User: How does this starting antibody design sit on its target, the outer membrane murein-binding lipoprotein Lpp from Longispora?

Target: MASRSRAVLAVLLLSSGLLAGCQGDVAPERWADSVCVSVRTWQVKVGQLTKNAQDSMATAKNPHEAQQSLLGLLGGAETASETARATVVGAGVPDVDRGSQFADQLAKAIAAARDAYGKARRSIAGLPTTEDKPFYDGVTSAMETLKQEYQPESANPAKLDSPELKKAFTTAQSCQNS

Starting design: VH: EVQLQESGPSLVKPSQTLSLTCSVTGDSFSSPRLSWIRKFPGNKLEYMGYIFLSEFKGYHPSLKSRISITRDTSKNQYYLQLNSVTTEDTATYYCARDLFEYWGQGTSVTVSS VL: DIVLTQSPATLSVTPGDSVSLSCRASQSDGILLHWYQQKSHESPRLLIKYNSESMSGIPSRFSGSGSGTDFTLSINSVETEDFGMYFCQQVQKVPLTFGGGTKLEIK

Folding the sequences together gives this model.
């Protein structure tokens, strides 16, 4: 057999863990581990972007600088949410009753966050920066809409209505408070 | 004309929480950024932190564990909360708009038993 | 943190003198500096923003200059209403910091 590259290609022809394209059912604790890693990575990235925006907004001289800071935050959060959505999809389907519905529910909640960040980004990108009041009024409106369209608790995997997944989240090592 | 006015207690006991309000009146603001600054005895000024669009806040690192800055957009008011005060928090407290072009008159706060 | 050192701490002058107040920064990368006047029992008044931009209504005898780590507020022909405290502030990098002040007093 060829190197690791050829072994990976060979696994595409088998329903094994290395080459599963349509994910088979996954042990609930393993699925929970993968989800917690994905969600934590997502939260950390958004936190970093938020910190960067806080620093730049403290000294922004005009609407153009404020706009650039906001676009960096919202665009970065949009991208991080898409990465998290794709990673959750890649974790597969938990082997629990209605597992595919719960996996899909979580992925859709993260997609809604991505879309809310993207909508806010596009709205703010379209604002003229020539006058302060119209610009900041438009930003206020976009941020209020973002808060209405995305509540962070909607993407909390512990809120999935499955007794089996709730057990998995309490026992999975990656889900423990670090 | 834009006007800022600080209000709150002039005397606070050690270990209590200092709560101040900045009320903004006059023409509409061009920018929603508001900062808190204090002046100690001996004429030393300290930037405490800011709030911008309610979503963005930044605090001086030495105060980060005990400071909170908030706003009420419907009342055009901004709030400073400083927990666990000591006599070293005795100062005149100012709010200042945006890029520091407008300042309130200041409110003197003494922290004493 | 960017430390601002103002000198001298006190400057005694006669009305009509021209003076320079110094503010030195501990770091040189792109410092943006504000200058304030504060008279007794008053709030700080912004005179100069971003090193050299005079605020509307500030007498032309006030000007700001400087580069690198060294910044100056100049007052040409001091008037009696100019006596009081002068502060510099950097607005480039959080946490924003103030200098210790220079007291301008009558000789």

Advisor: With each chain numbered sequentially, heavy-chain F52, L53 and F56 cover a largely hydrophobic helical patch including target M57, L70, L73, Y136 and V139. Heavy-chain R33 hydrogen-bonds to the target backbone at M57 and A60, and heavy-chain Y50 does so at Q54. Heavy-chain E55 forms a salt bridge with target K147, while heavy-chain L99 and light-chain Y50 touch target K61. All structures and binding effects here, however plausible, are computed rather than measured.

User: What does a trial of heavy-chain S28→N and F56→M do?

Advisor: It scores level with the start, which remains the running best. Position 28, in CDR-H1, loses a faint touch on target K133. Methionine, in CDR-H2, keeps target A53, Q54 and M57 but loses L70 and L73, suggesting that the ring's full reach is dispensable.

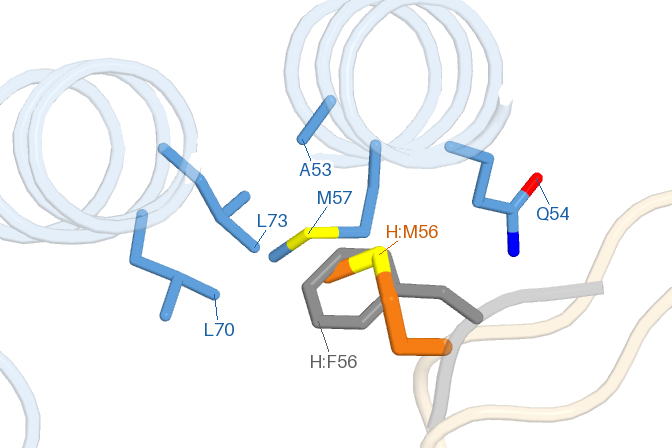
Heavy-chain F56→M near target M57, L70 and L73, with the old side chain gray, the new one orange and target residues blue. Dashes in these pictures mark polar contacts in a single prediction; the description keeps to bonds found in a majority of the models.

User: And heavy-chain P32→L with R33→I?

Advisor: This scores far below the start, and no reliable pose emerges. These CDR-H1 replacements remove a proline that rests on target Y136 and an arginine whose hydrogen bonds isoleucine cannot make. Either could be responsible.

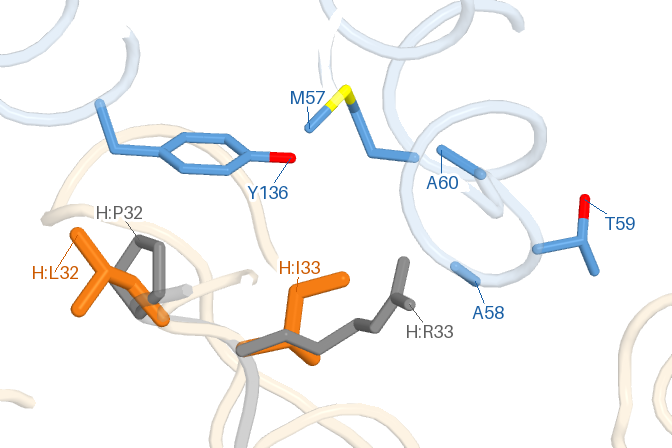
Heavy-chain P32→L and R33→I beside target M57, A60 and Y136.

User: What about heavy-chain S31→T and L53→I?

Advisor: Predicted binding is essentially unchanged. Threonine sits more firmly on target Y136, while isoleucine gives up Y136 and V139 and only grazes T140. Heavy-chain E55 also loses target M143. Gains and losses may cancel, and the start stays.

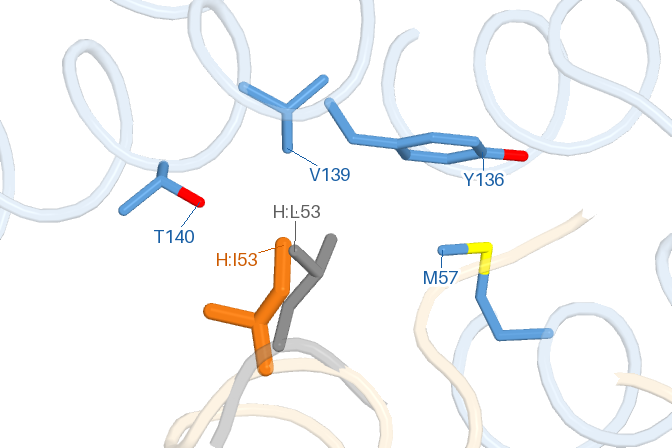
Heavy-chain L53→I near target Y136, V139 and T140.

User: How does heavy-chain R33→I fare with F56→V?

Advisor: It underperforms badly in silico. The antibody adopts another pose, with isoleucine making no lasting contact and valine lying on target A91. Losing both the backbone bonds and a large hydrophobic side chain probably undermines the original fit.

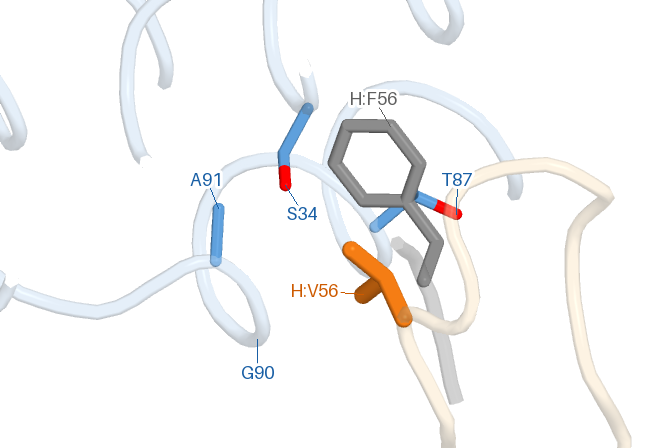
Heavy-chain F56→V near target T87 and A91, with the old binder laid onto the new pose.

User: Suppose heavy-chain S28→N accompanies L99→E?

Advisor: The score is about the same, so the start stands. The pose differs, however. Asparagine meets target Q101, and the CDR-H3 glutamate pairs with target K119 while lying near the like-charged E149. This says little about glutamate beside target K61.

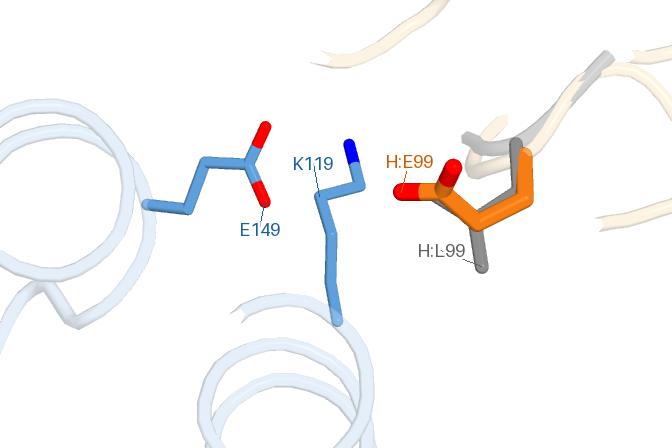
Heavy-chain L99→E near target K119 and E149, with the old binder laid onto the new pose.

User: What happens with heavy-chain S30→T and R33→M?

Advisor: By the model, it is far less likely to bind, and no dependable pose appears. The original serine only brushes the target, so the arginine is the likelier loss: methionine is long but cannot replace its hydrogen bonds.

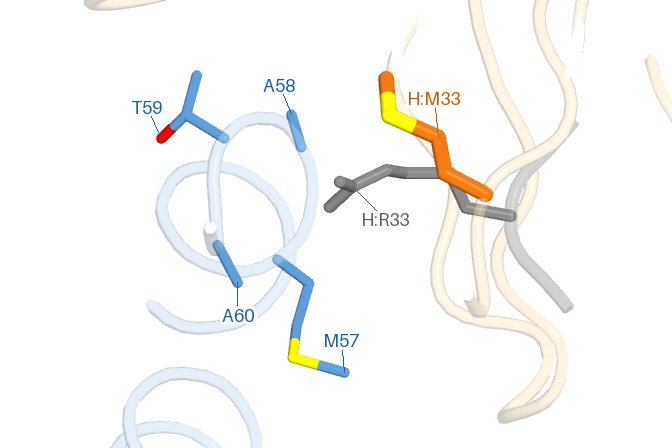
Heavy-chain R33→M near target M57 and A60, with the variant laid onto the earlier pose.

User: And heavy-chain R33→E with F52→H?

Advisor: This falls far below the start, again without a trustworthy pose. Glutamate cannot donate hydrogen bonds to backbone carbonyls, and histidine is more polar than the ring lying on target M57 and Y136. Either may hurt.

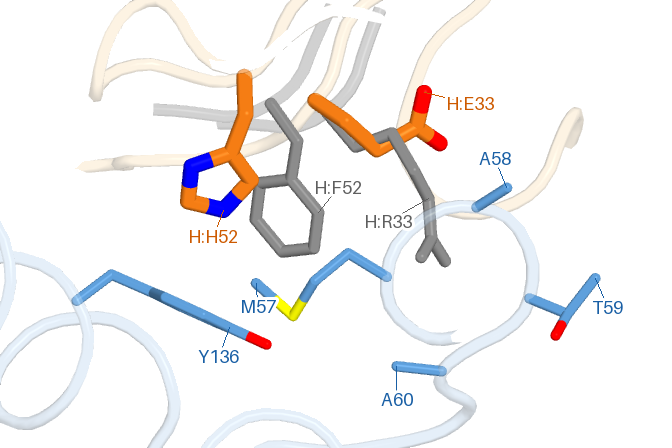
Heavy-chain R33→E and F52→H near target M57, A60 and Y136, with the variant laid onto the earlier pose.

User: What of heavy-chain S28→Q and light-chain V94→Y?

Advisor: It is predicted to bind more weakly. Glutamine finds no steady partner. The CDR-L3 tyrosine keeps target D55 and adds A58, but heavy-chain F56 loses target A53, so the bulky ring may disturb the fit.

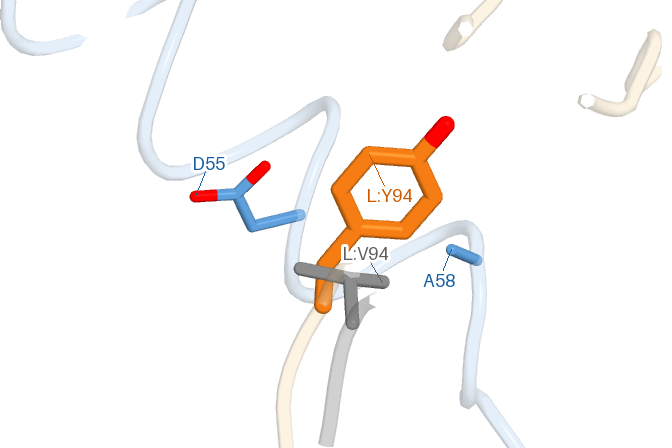
Light-chain V94→Y beside target D55 and A58.

User: How about heavy-chain L99→F and light-chain V91→F?

Advisor: The pair underperforms the start in silico. The heavy-chain ring adds target A60 to K61, and the light-chain ring firms up contact with target T59. Yet heavy-chain F56 trades target Q54 and M57 for M143. Added bulk may displace CDR-H2.

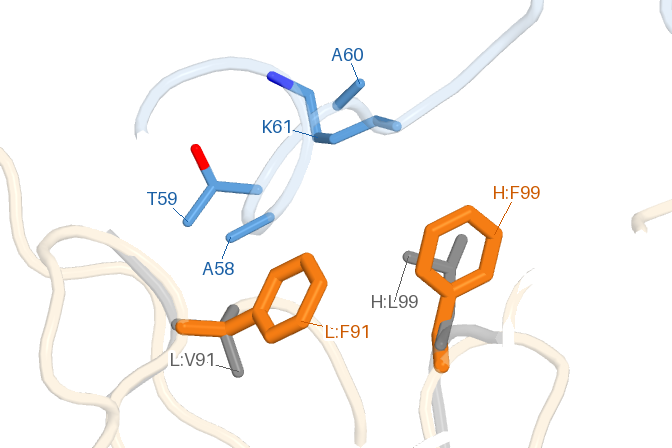
Heavy-chain L99→F and light-chain V91→F near target T59, A60 and K61.

User: What comes of heavy-chain F52→W and L99→N?

Advisor: It scores above the start and becomes the running best, so both replacements carry forward. Tryptophan keeps target M57 and Y136 and takes over V139 from heavy-chain L53. Asparagine loses leucine's contact with target K61, and heavy-chain F56 exchanges target A53 and Q54 for M143. The broader ring plausibly fills the hydrophobic patch better, though neither replacement is tested alone.

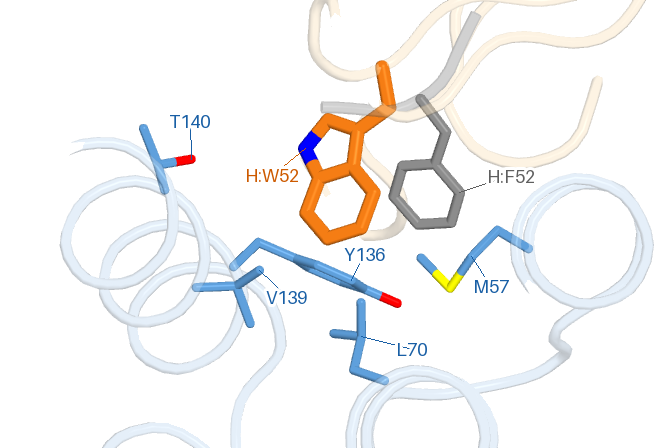
Heavy-chain F52→W among target M57, Y136 and V139.

User: From there, what do heavy-chain S54→G and light-chain Y50→R do?

Advisor: They make binding less likely, by the model. Glycine loses a glancing contact with target K147, and heavy-chain W52 trades target V139 for A60. The CDR-L2 arginine still touches target K61, but brings positive charge beside a lysine, a possible penalty.

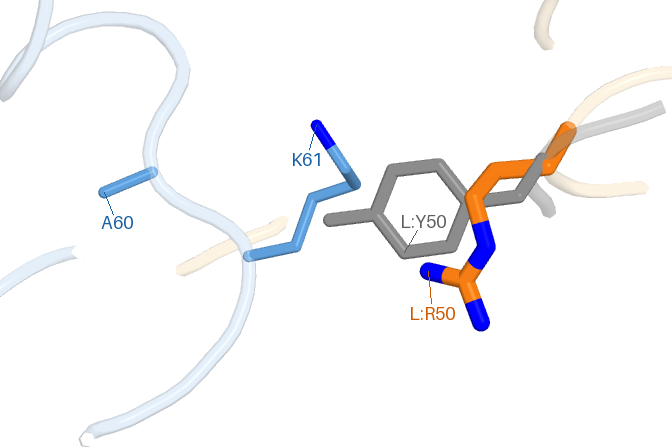
Light-chain Y50→R beside target A60 and K61.

User: And heavy-chain S31→K with light-chain Y50→K?

Advisor: This scores below the running best. Heavy-chain K31 gains a salt bridge with target D132, while light-chain K50 stays against target K61. Both positive replacements for this tyrosine coincide with a drop, which fits charge repulsion without proving it.

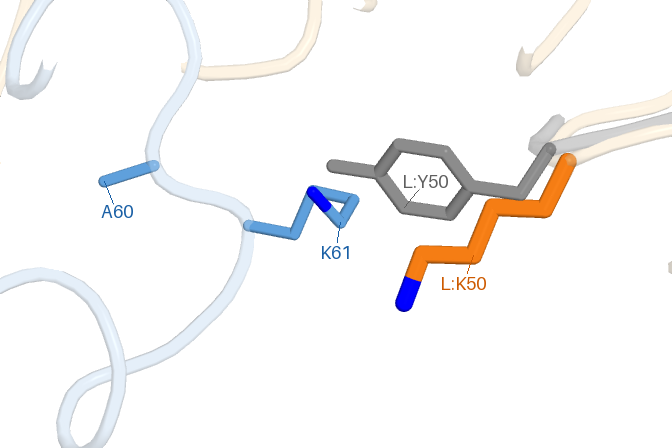
Light-chain Y50→K beside target A60 and K61.

User: What about light-chain Q92→K and V94→N?

Advisor: This design is predicted to bind more tightly and becomes the running best, with both replacements kept. Lysine, like glutamine, only skims target T59, while asparagine moves from valine's place on target D55 to A58. Heavy-chain R33 gains target T59, and heavy-chain W52 gains target A66. The interface may settle better overall, but the credit cannot be divided.

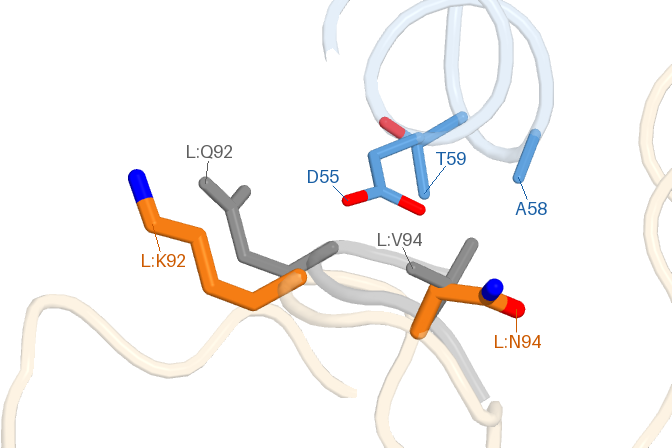
Light-chain Q92→K and V94→N near target D55, A58 and T59.

User: How do heavy-chain N99→H and light-chain N94→A compare?

Advisor: They underperform the running best in silico. There, heavy-chain N99 now hydrogen-bonds to the backbone of target K61. Histidine keeps that bond and adds packing, but alanine scarcely reaches target A58, and heavy-chain R33 loses target T59. The shorter light-chain residue may be the cost.

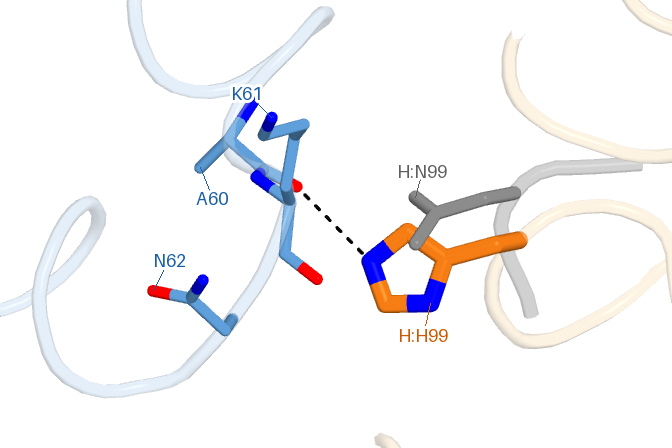
Heavy-chain N99→H near target A60, K61 and N62.

User: And heavy-chain Y50→L with F56→I?

Advisor: Predicted binding is much weaker. Leucine keeps target A58 but loses M57 and the hydrogen bond to Q54, while isoleucine loses target A53 and L73. Heavy-chain K57 gains a backbone bond to target Q54, apparently too little compensation. Since methionine at 56 also loses contacts and is tolerated, the tyrosine may matter more.

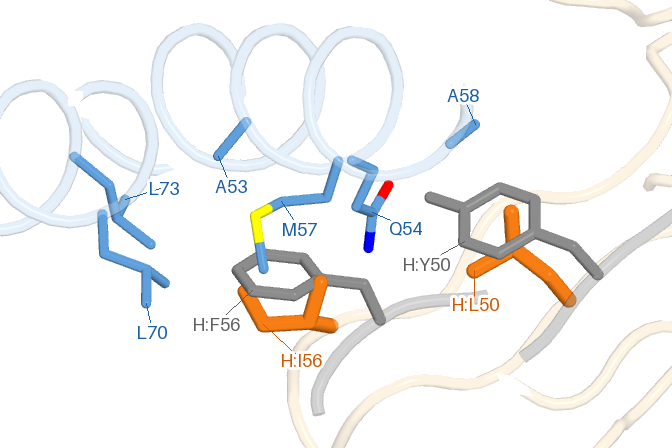
Heavy-chain Y50→L and F56→I near target Q54, M57, A58 and L73.

User: What does heavy-chain F29→Q do with light-chain L96→Y?

Advisor: It scores far below the running best. Tyrosine gains a hydrogen bond to the backbone of target D55 and packs against A58 and T59, though heavy-chain R33, W52 and L53 each lose a contact. These changes hardly explain so large a drop. Heavy-chain F29 scarcely touches the target and may instead support CDR-H1 from within.

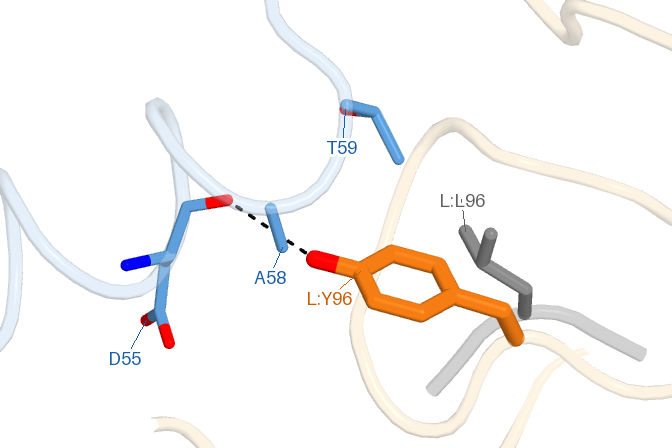
Light-chain L96→Y near target D55, A58 and T59.

User: Which design is best overall, and what does this target want?

Advisor: The best carries heavy-chain F52→W and L99→N with light-chain Q92→K and V94→N. It scores far above the start, with a confidently predicted interface.

Final design: VH: EVQLQESGPSLVKPSQTLSLTCSVTGDSFSSPRLSWIRKFPGNKLEYMGYIWLSEFKGYHPSLKSRISITRDTSKNQYYLQLNSVTTEDTATYYCARDNFEYWGQGTSVTVSS VL: DIVLTQSPATLSVTPGDSVSLSCRASQSDGILLHWYQQKSHESPRLLIKYNSESMSGIPSRFSGSGSGTDFTLSINSVETEDFGMYFCQQVKKNPLTFGGGTKLEIK

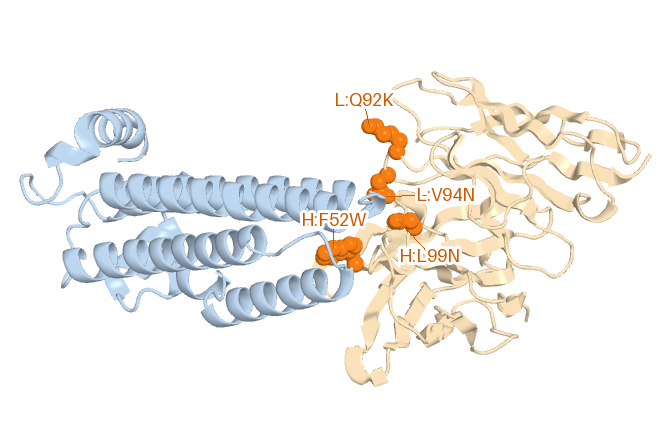
The final complex, with the target pale blue, the binder pale orange and side chains that differ from the start as orange spheres.

The predictions favor hydrogen-bond donors aimed at the target's backbone from Q54 to K61: heavy-chain R33, Y50 and N99. Every trial replacing that arginine scores far lower, though each includes another replacement.

They also favor broad hydrophobic cover of target M57, L70, Y136 and V139 by heavy-chain W52, L53 and F56, with heavy-chain E55 pairing with target K147. In the heavy chain, methionine at 56 and isoleucine at 53 appear tolerated. In the light chain, the preference is for a modest polar residue at 94 and tyrosine at 50.

The predictions disfavor positive charge at light-chain 50, new aromatic bulk in CDR-L3, and the loss of heavy-chain F29 or Y50, all judged from paired replacements. Extra contacts seem to help only when the central fit survives.